A binder for this site on the NrdI family protein from Limosilactobacillus faced a mixed chemical problem. Strands and loops bearing aromatic and branched hydrophobic side chains lay beside histidine-rich helices, with charged residues scattered among them, so a small protein had to cover greasy surface without leaving polar groups buried and unpaired.

Target sequence: MHVHVIYMSISGNVRRFVERLQQYALQQHCINEDSPLISLSEIRKDTSPIELRSNFFVILPTYTVTFAQHWIEILTTPMHHHLKAHNNYEKCLGFIGAGDASSGMYATTARAYANHYKIPFLTAFESRGTESDVERIYALIKLQVIQKVYG

Starting design, a helical minibinder of 84 residues: MNEYQLHALGIKIFIDRGKPEYKEFRADLAVAVAKYEKAMKAAGGDKDAEFEANHDLHDDLDPILDKHGLTYEQLADLMEAAAQ

Structure prediction before any mutation:
Amino acid sequence: MHVHVIYMSISGNVRRFVERLQQYALQQHCINEDSPLISLSEIRKDTSPIELRSNFFVILPTYTVTFAQHWIEILTTPMHHHLKAHNNYEKCLGFIGAGDASSGMYATTARAYANHYKIPFLTAFESRGTESDVERIYALIKLQVIQKVYG
Amino acid sequence: MNEYQLHALGIKIFIDRGKPEYKEFRADLAVAVAKYEKAMKAAGGDKDAEFEANHDLHDDLDPILDKHGLTYEQLADLMEAAAQ
């Protein structure tokens, strides 16, 4: 079974996290074939907002309100268009944020998307994420997929 | 003043204090800013409406930046300079 993760990466931190997440999923699948594999799609400004036909998770970076107080939230607009198109958001099982926990505006972008689309905010990680973050987030993804399939 | 109002204020300050060689760019920005401010006022604190207004602003800015050969990074620099 493949679980789809779509993401945006501005600084490269999210991209490096999801690459490690995909490798961890491969390792888990080798241990137990029931453990899902992860497929990745990066959303960029030029990504066509096609219909998504399977359930997926979204990972978004955060620009902190303090750092970006002249310009925030508009850098992830391609993801908003992708989710809105074809009502794709209806297949989204959750949002995961990349953020700086020390800023007080931890994962603000992913939380705003979750509130707007009425889809769960699951968790966040700092920077590129630790190996513990990869394991933890894979477990959350697996749990959400199991609940969707069998619940 | 929330961050969305502060961002819009920065664009407006740039428009008011800009150099003559950017006259057409400032006029284009003024239209986008006026639309954004109207949308935020109409939102009346509704977070879903504010969310949409922010992304509508992005859609309005894209063709303006393309027309004038500017990137979002260059616009951010201009706004930072205008806020000083």
């Amino acid at each position: 079974m493949h679980v789809h993760v779509i993401y945006m990466s501005i600084s490269g931190n999210v991209r490096r996290f999801v690459e490690r997440l995909q490798q961890y999923a491969l390792q888990q699948h080798c241990i137990n074939e029931d453990s899902p594999l992860i497929s990745l799609s990066e959303i960029r400004k030029d990504t066509s907002p096609i219909e998504l036909r399977s359930n997926f998770f979204v990972i978004l970076p955060t620009y902190t309100v303090t750092f970006a107080q002249h310009w925030i939230e508009i850098l992830t607009t391609p993801m908003h268009h992708h989710l809105k198109a074809h009502n794709n958001y209806e297949k989204c099982l959750g949002f995961i944020g990349a953020g700086d926990a020390s800023s007080g505006m931890y994962a603000t972008t992913a939380r705003a998307y979750a509130n707007h689309y009425k889809i769960p905010f699951l968790t966040a990680f700092e920077s590129r994420g630790t190996e513990s973050d990869v394991e933890r987030i894979y477990a959350l993804i697996k749990l959400q997929v199991i609940q969707k399939v069998y619940g | 003043m929330n961050e969305y109002q502060l961002h819009a204020l920065g664009i407006k300050i740039f428009i008011d204090r800009g150099k003559p060689e950017y006259k057409e760019f400032r006029a284009d920005l003024a239209v986008a800013v006026a639309k954004y401010e109207k949308a935020m006022k109409a939102a009346g604190g509704d977070k879903d409406a504010e969310f949409e207004a922010n992304h509508d602003l992005h859609d309005d800015l894209d063709p303006i930046l393309d027309k004038h050969g500017l990137t979002y990074e260059q616009l951010a620099d201009l706004m930072e300079a205008a806020a000083q």

All structures and outcomes described here were computed, and none was measured in an experiment.

Tyr72Gln, in the binder's fourth helix, was predicted to be tolerated, with no advantage over the starting design. The tyrosine had rested against target Trp71 and Ile74, whereas glutamine only grazed target Ile74 and Leu75, and the binder shifted. The contacts did not explain why losing the aromatic packing cost so little. The substitution was not kept.

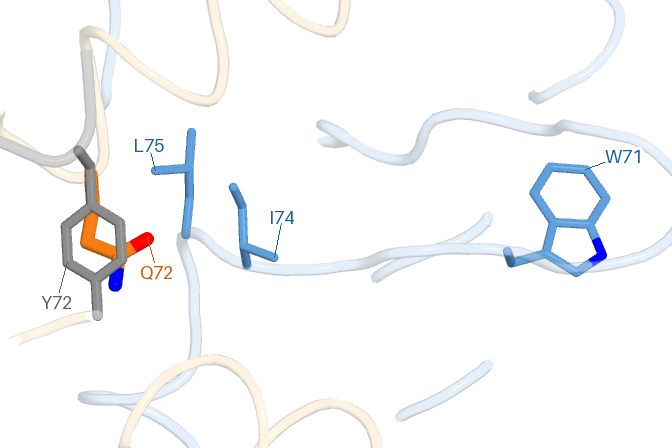
Tyr72Gln is shown with the old side chain in gray, the new one in orange, and target Trp71, Ile74 and Leu75 in blue. These views use one predicted model apiece and draw its polar contacts as dashes; the text counts only contacts that most of the models share.

His58Tyr, in the third helix, left predicted affinity about the same. Both rings lay against target Ile74 and Thr77. Tyrosine gave up histidine's hydrogen bond to the Ile74 backbone but reached target Pro78, and in the adjusted pose binder Asp62 packed against target Lys45. Added packing may have offset the lost bond, and histidine stayed.

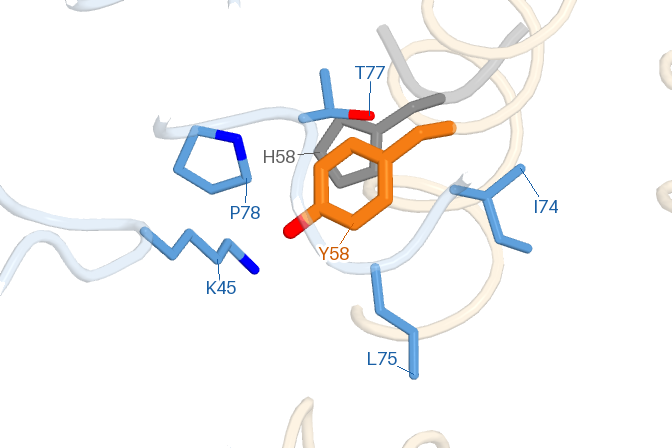
His58Tyr is shown with target Lys45, Ile74, Thr77 and Pro78.

The calculation was indifferent to Ala76Leu, in the fourth helix. Alanine had touched target Trp71, while the larger leucine met target Tyr63 instead. Trading one aromatic neighbor for another apparently brought no net benefit, so the starting design remained the best design so far.

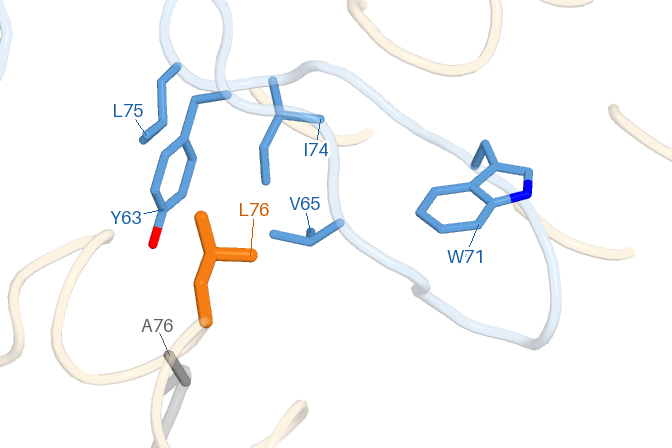
Ala76Leu appears with target Tyr63, Val65 and Trp71.

Glu52Phe, in the third helix, was disfavored by the calculation and was dropped. Glutamate had formed hydrogen bonds to target His80 and His116 and a salt bridge to target Lys84, while phenylalanine kept only the packing against His116. The pose also moved: binder Asp48 lost its packing on target His116 and its salt bridge to target Lys118, and binder His58 lost its bond to the target backbone. A rigid, bulky ring may have disturbed this polar patch well beyond its own position.

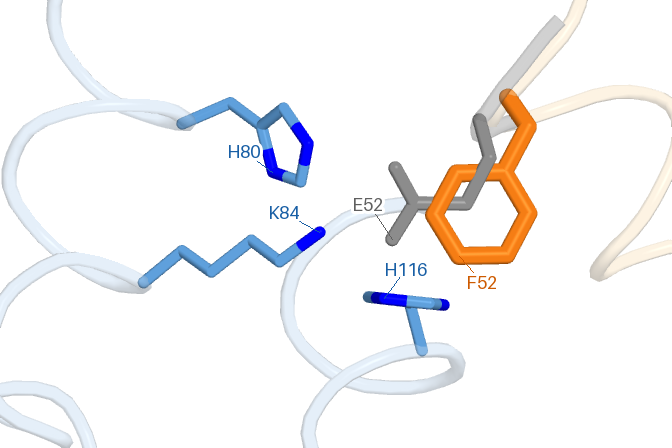
Glu52Phe is drawn with target His80, Lys84 and His116.

Asp48Leu, a turn earlier in the same helix, was predicted to be severely damaging. Aspartate had supplied a hydrogen bond to target His116 and a salt bridge to target Lys118. Leucine still leaned on His116 but could make neither interaction, and the bond from binder His58 to the backbone of target Ile74 again disappeared. A purely hydrocarbon side chain seemed poorly suited to these polar surroundings, and aspartate was retained.

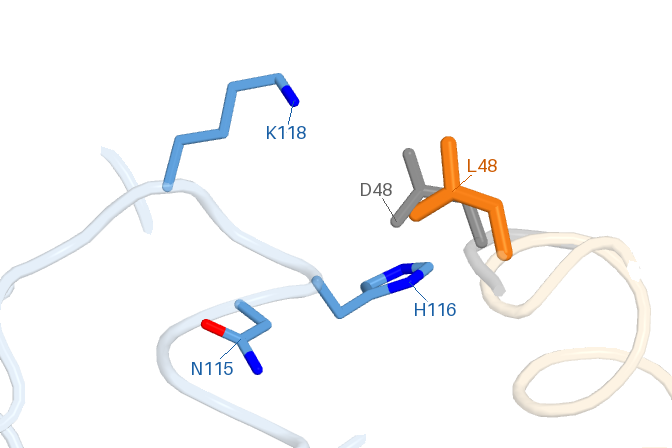
Asp48Leu is shown with target Asn115, His116 and Lys118.

Asn54Asp, also in the third helix, made little difference to predicted affinity. Asparagine had only brushed target Ile74, and aspartate found no lasting partner. As the binder resettled, its Ala76 gained contact with target Val65 and its His58 lost the bond to the backbone of target Ile74. The position appeared peripheral, and the mutant was set aside.

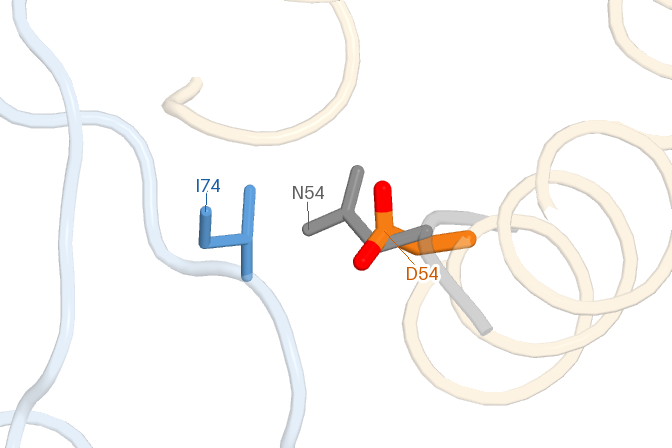
Asn54Asp is drawn with target Ile74.

With Tyr4His, in the first helix, predicted affinity was much higher, and this mutant became the best design so far. Tyrosine had hardly reached target Glu73, but histidine settled against both Glu73 and Leu75 of the target. Its smaller ring, with nitrogens able to donate hydrogen bonds, plausibly fitted better between a carboxylate and a hydrophobic side chain.

The pose changed as well, bringing binder Leu6 onto target Phe67, binder His7 onto target Ile72 and binder His55 onto target Leu75. In exchange, binder Glu52 let go of target His116, and binder His55 lost its hydrogen bond to target Thr77. Some of the gain probably came from this wider reseating. Subsequent mutants were built with His4 in place.

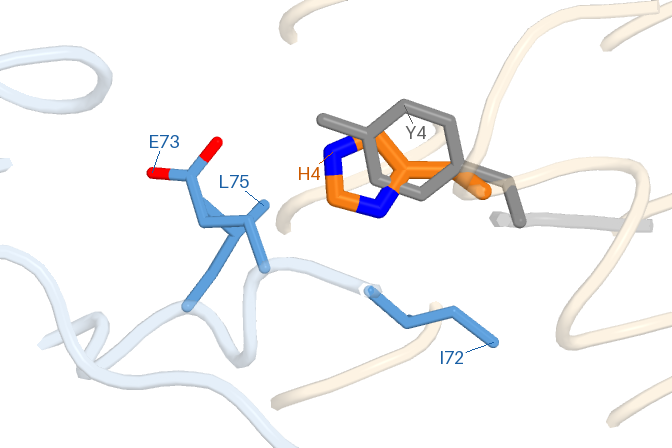
Tyr4His appears with target Ile72, Glu73 and Leu75.

His58Phe was predicted to be tolerated in this new background but was not adopted. Phenylalanine preserved the packing against target Ile74 and Leu75, though it could not replace the hydrogen bond that histidine now made to the Leu75 backbone. Among smaller adjustments, binder His4 exchanged its packing on target Glu73 for a bond to that residue's backbone. Together with the earlier tyrosine mutant, this suggested that a ring at binder position 58 could serve without the hydrogen bond.

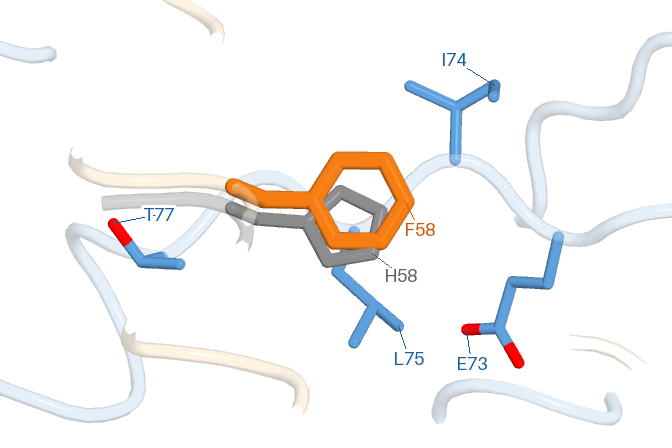
His58Phe is shown with target Glu73, Ile74, Leu75 and Thr77.

Glu3Gln, in the first helix, was neither favored nor disfavored. The binder's glutamate had lain against target Ile72 and Glu73, placing like charges close together. Glutamine removed that repulsion and hydrogen-bonded to both the side chain and backbone of target Glu73, but it no longer touched Ile72. That loss may have cancelled the better polar chemistry, and the substitution was not carried forward.

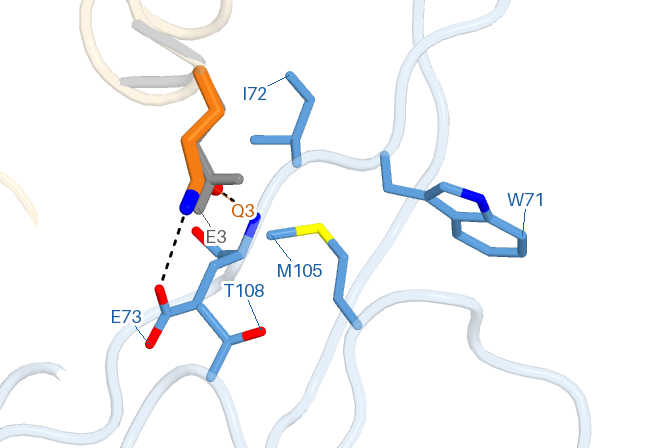
Glu3Gln is drawn with target Trp71, Ile72 and Glu73.

Predicted affinity also held steady with His7Phe, further along the first helix. Histidine had contacted target Ile72, and phenylalanine extended this to target Ile74, while binder His55 lost its packing against target Tyr113. A nonpolar ring was a reasonable match for the isoleucines, but the broader local contact yielded no overall gain, so histidine remained.

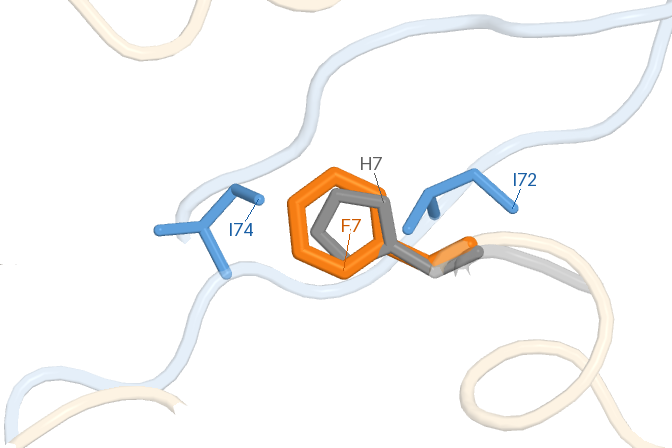
His7Phe appears with target Ile72 and Ile74.

Glu3Ser was predicted to be advantageous, and it joined Tyr4His in the best design so far. Serine removed the negative charge next to target Glu73, hydrogen-bonded to that residue's backbone and stayed in contact with target Ile72. Its neighbor, binder His4, also gained a hydrogen bond to target Glu73. Since glutamine had removed the same charge without benefit, neutrality alone was unlikely to be the explanation. Serine's small size may have preserved the Ile72 contact while leaving the target's carboxylate available to the histidine.

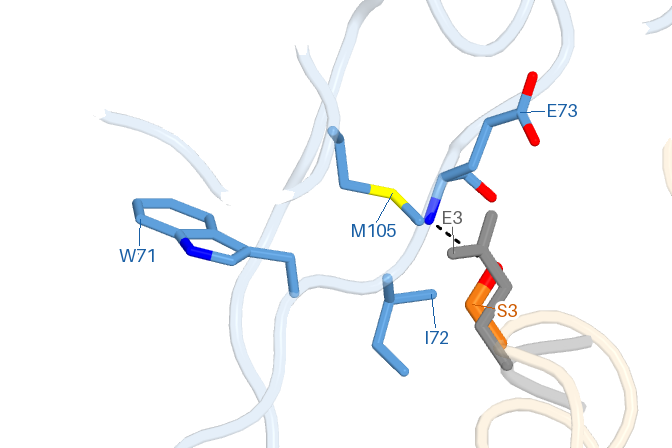
Glu3Ser is shown with target Trp71, Ile72 and Glu73.

Against this double mutant, Glu52Leu was predicted to be tolerated, without improvement. Leucine surrendered the hydrogen bond to target His80 and the salt bridge to target Lys84, but it lay against target His116, and binder Phe51 gained contact with target Tyr117. The polar interactions thus appeared replaceable here, although glutamate was kept. Leucine may have been easier to accommodate than phenylalanine, but the two were tried in different backgrounds.

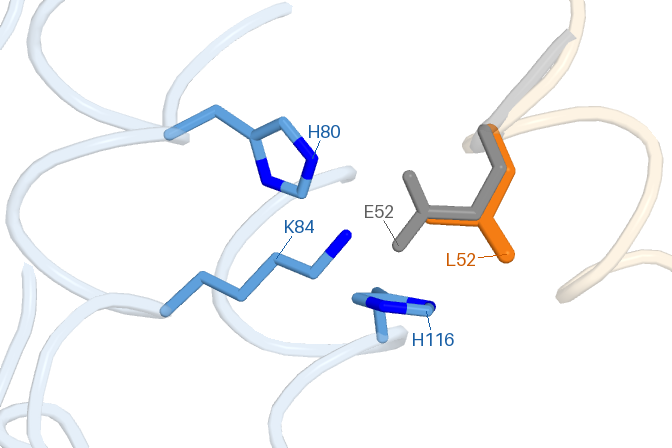
Glu52Leu is drawn with target His80, Lys84 and His116.

The charge reversal Asp48Lys left predicted affinity essentially unchanged and was not retained. Like leucine before it, lysine rested on target His116 without the hydrogen bond to that residue or the salt bridge to target Lys118. Loss of those interactions therefore could not by itself explain leucine's large penalty. The position may simply have needed a water-compatible side chain, or the altered first helix may have made the binder less dependent on this patch.

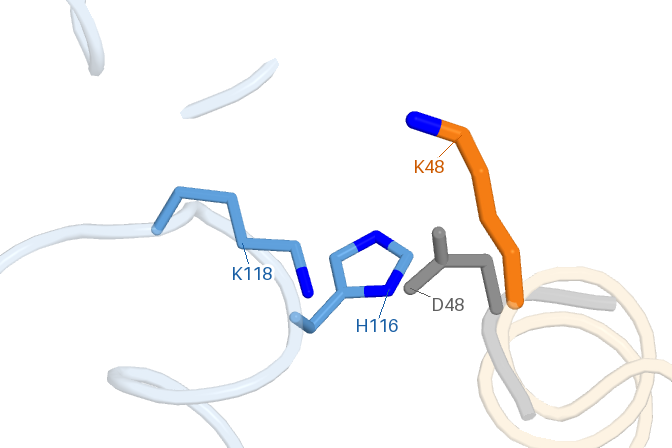
Asp48Lys appears with target His116 and Lys118.

Glu73Gly, in the binder's fourth helix, was neutral in the calculation. This glutamate had hydrogen-bonded to target Tyr63 and packed against both that ring and target Val65, whereas glycine kept only a faint contact with Val65. Glycine also tends to destabilize helices, and the contacts offered no clear reason for the lack of a penalty. The best design so far was unchanged.

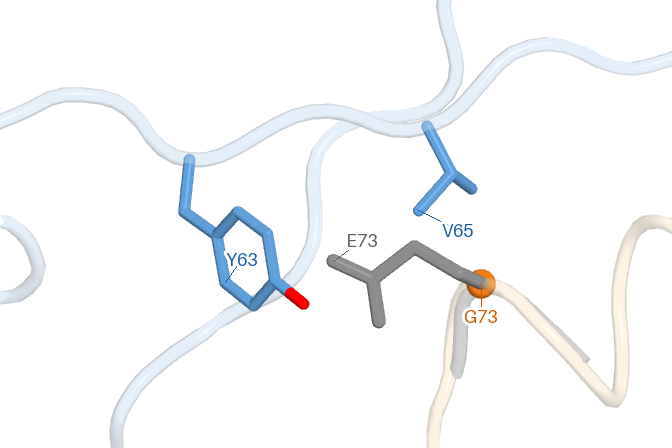
The binder's Glu73Gly is shown with target Tyr63 and Val65.

At the adjacent binder position, Tyr72His was predicted to be tolerated. Either ring sat against target Ile74, although in the mutant binder Ser3 lost touch with target Ile72. As with the earlier glutamine, nothing specific to tyrosine seemed to be required, but histidine offered no advantage and was not taken up.

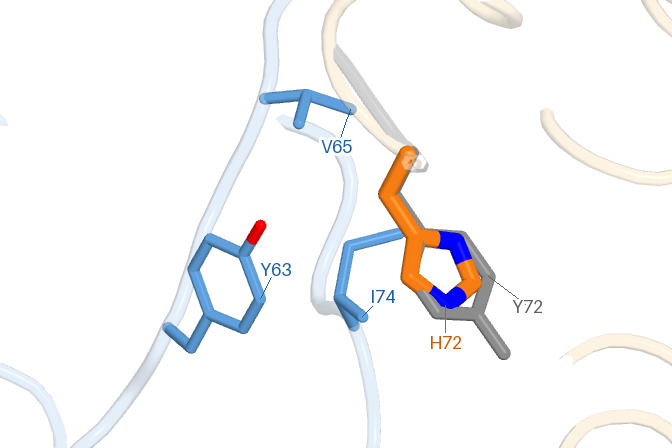
Tyr72His is drawn with target Tyr63, Val65 and Ile74.

The binder substitution Glu73Tyr gave about the same predicted affinity as the best design so far and was left out. Tyrosine maintained the packing on target Val65 but lost the glutamate's interactions with target Tyr63. With an acid, a glycine and a large aromatic residue all faring alike, this side chain probably contributed little on balance.

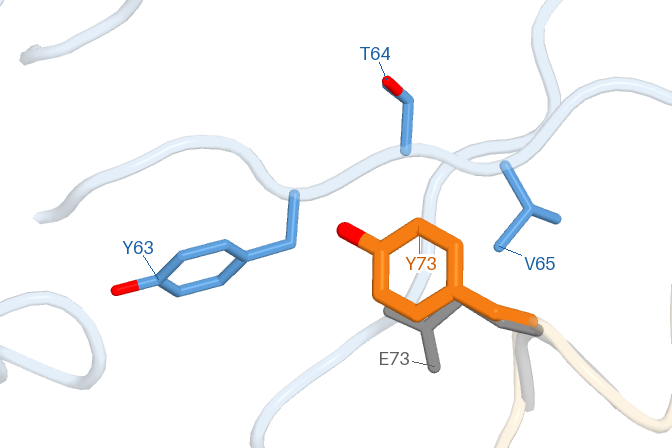
The binder's Glu73Tyr appears with target Tyr63, Thr64 and Val65.

Glu80Asp, toward the end of the fourth helix, had no appreciable effect in the calculation. Both acids lay against target Phe67 and hydrogen-bonded to the backbone of target Ala68. The shorter side chain evidently reached the same partners, and glutamate stayed in place.

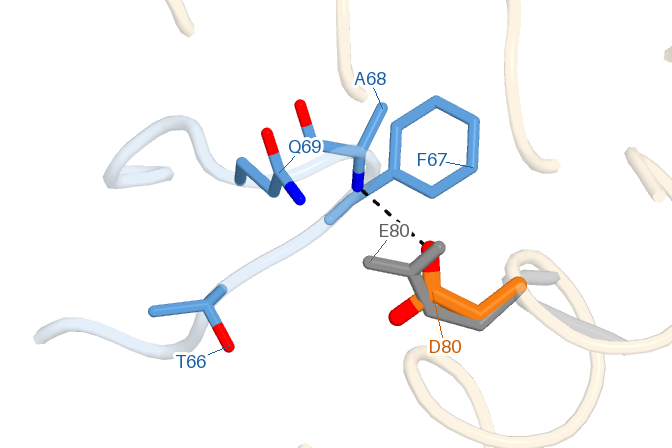
Glu80Asp is shown with target Phe67 and Ala68.

His4Ser, in the first helix, lowered predicted affinity and was rejected. Histidine had hydrogen-bonded to target Glu73 while packing against it and target Leu75, but serine only skimmed Leu75. Binder Ser3 also lost contact with target Ile72, and binder Asp59 lost a hydrogen bond to target Thr77. Serine seemed too short to span this site and tyrosine too large to settle into it, which pointed to histidine's combination of size and polarity.

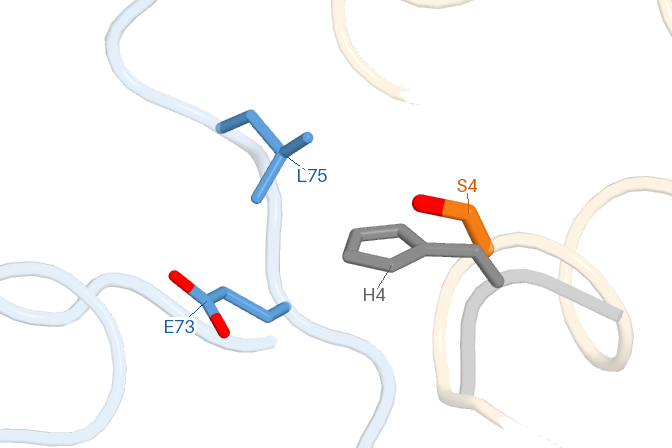
His4Ser is drawn with target Glu73 and Leu75.

The best design overall carried Glu3Ser and Tyr4His. Its predicted affinity was much higher than that of the starting design, and its interface was modelled with confidence.

Final sequence: MNSHQLHALGIKIFIDRGKPEYKEFRADLAVAVAKYEKAMKAAGGDKDAEFEANHDLHDDLDPILDKHGLTYEQLADLMEAAAQ

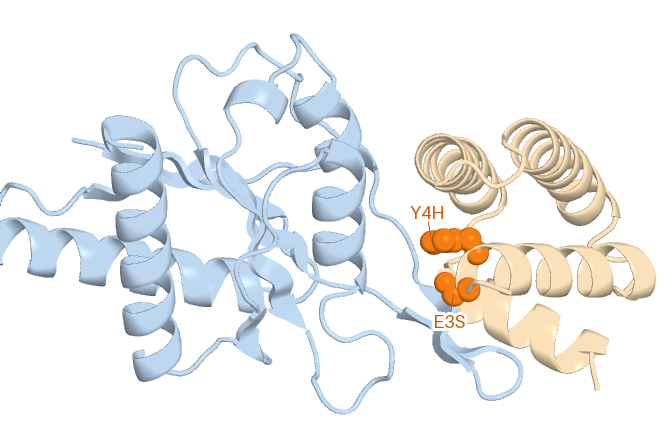
The whole final complex is shown with the target in pale blue, the binder in pale orange, and the side chains introduced by Glu3Ser and Tyr4His as orange spheres.

The predictions most clearly favored a close fit between the binder's first helix and the target stretch from Ile72 to Leu75. That meant histidine at binder position 4, bridging target Glu73 and Leu75, and a small, neutral hydrogen-bonding residue, serine, at position 3. Around them, the modelled interface used rings at binder positions 7 and 58 to cover the same stretch, with histidine and phenylalanine equally acceptable. Binder Leu6 and Met79 covered target Phe67, while binder Phe51, His55 and Asp59 engaged the target's helices, although none of these was varied. Binder positions 54, 72, 73, 76 and 80 accepted the replacements tried without gain.

The predictions argued against tyrosine or serine at binder position 4 and, at least in the starting background, against leucine at 48 and phenylalanine at 52. Facing the target's histidines and lysines, they favored a charged residue at 48 and a nonaromatic one at 52, with the original acids a sound choice at both.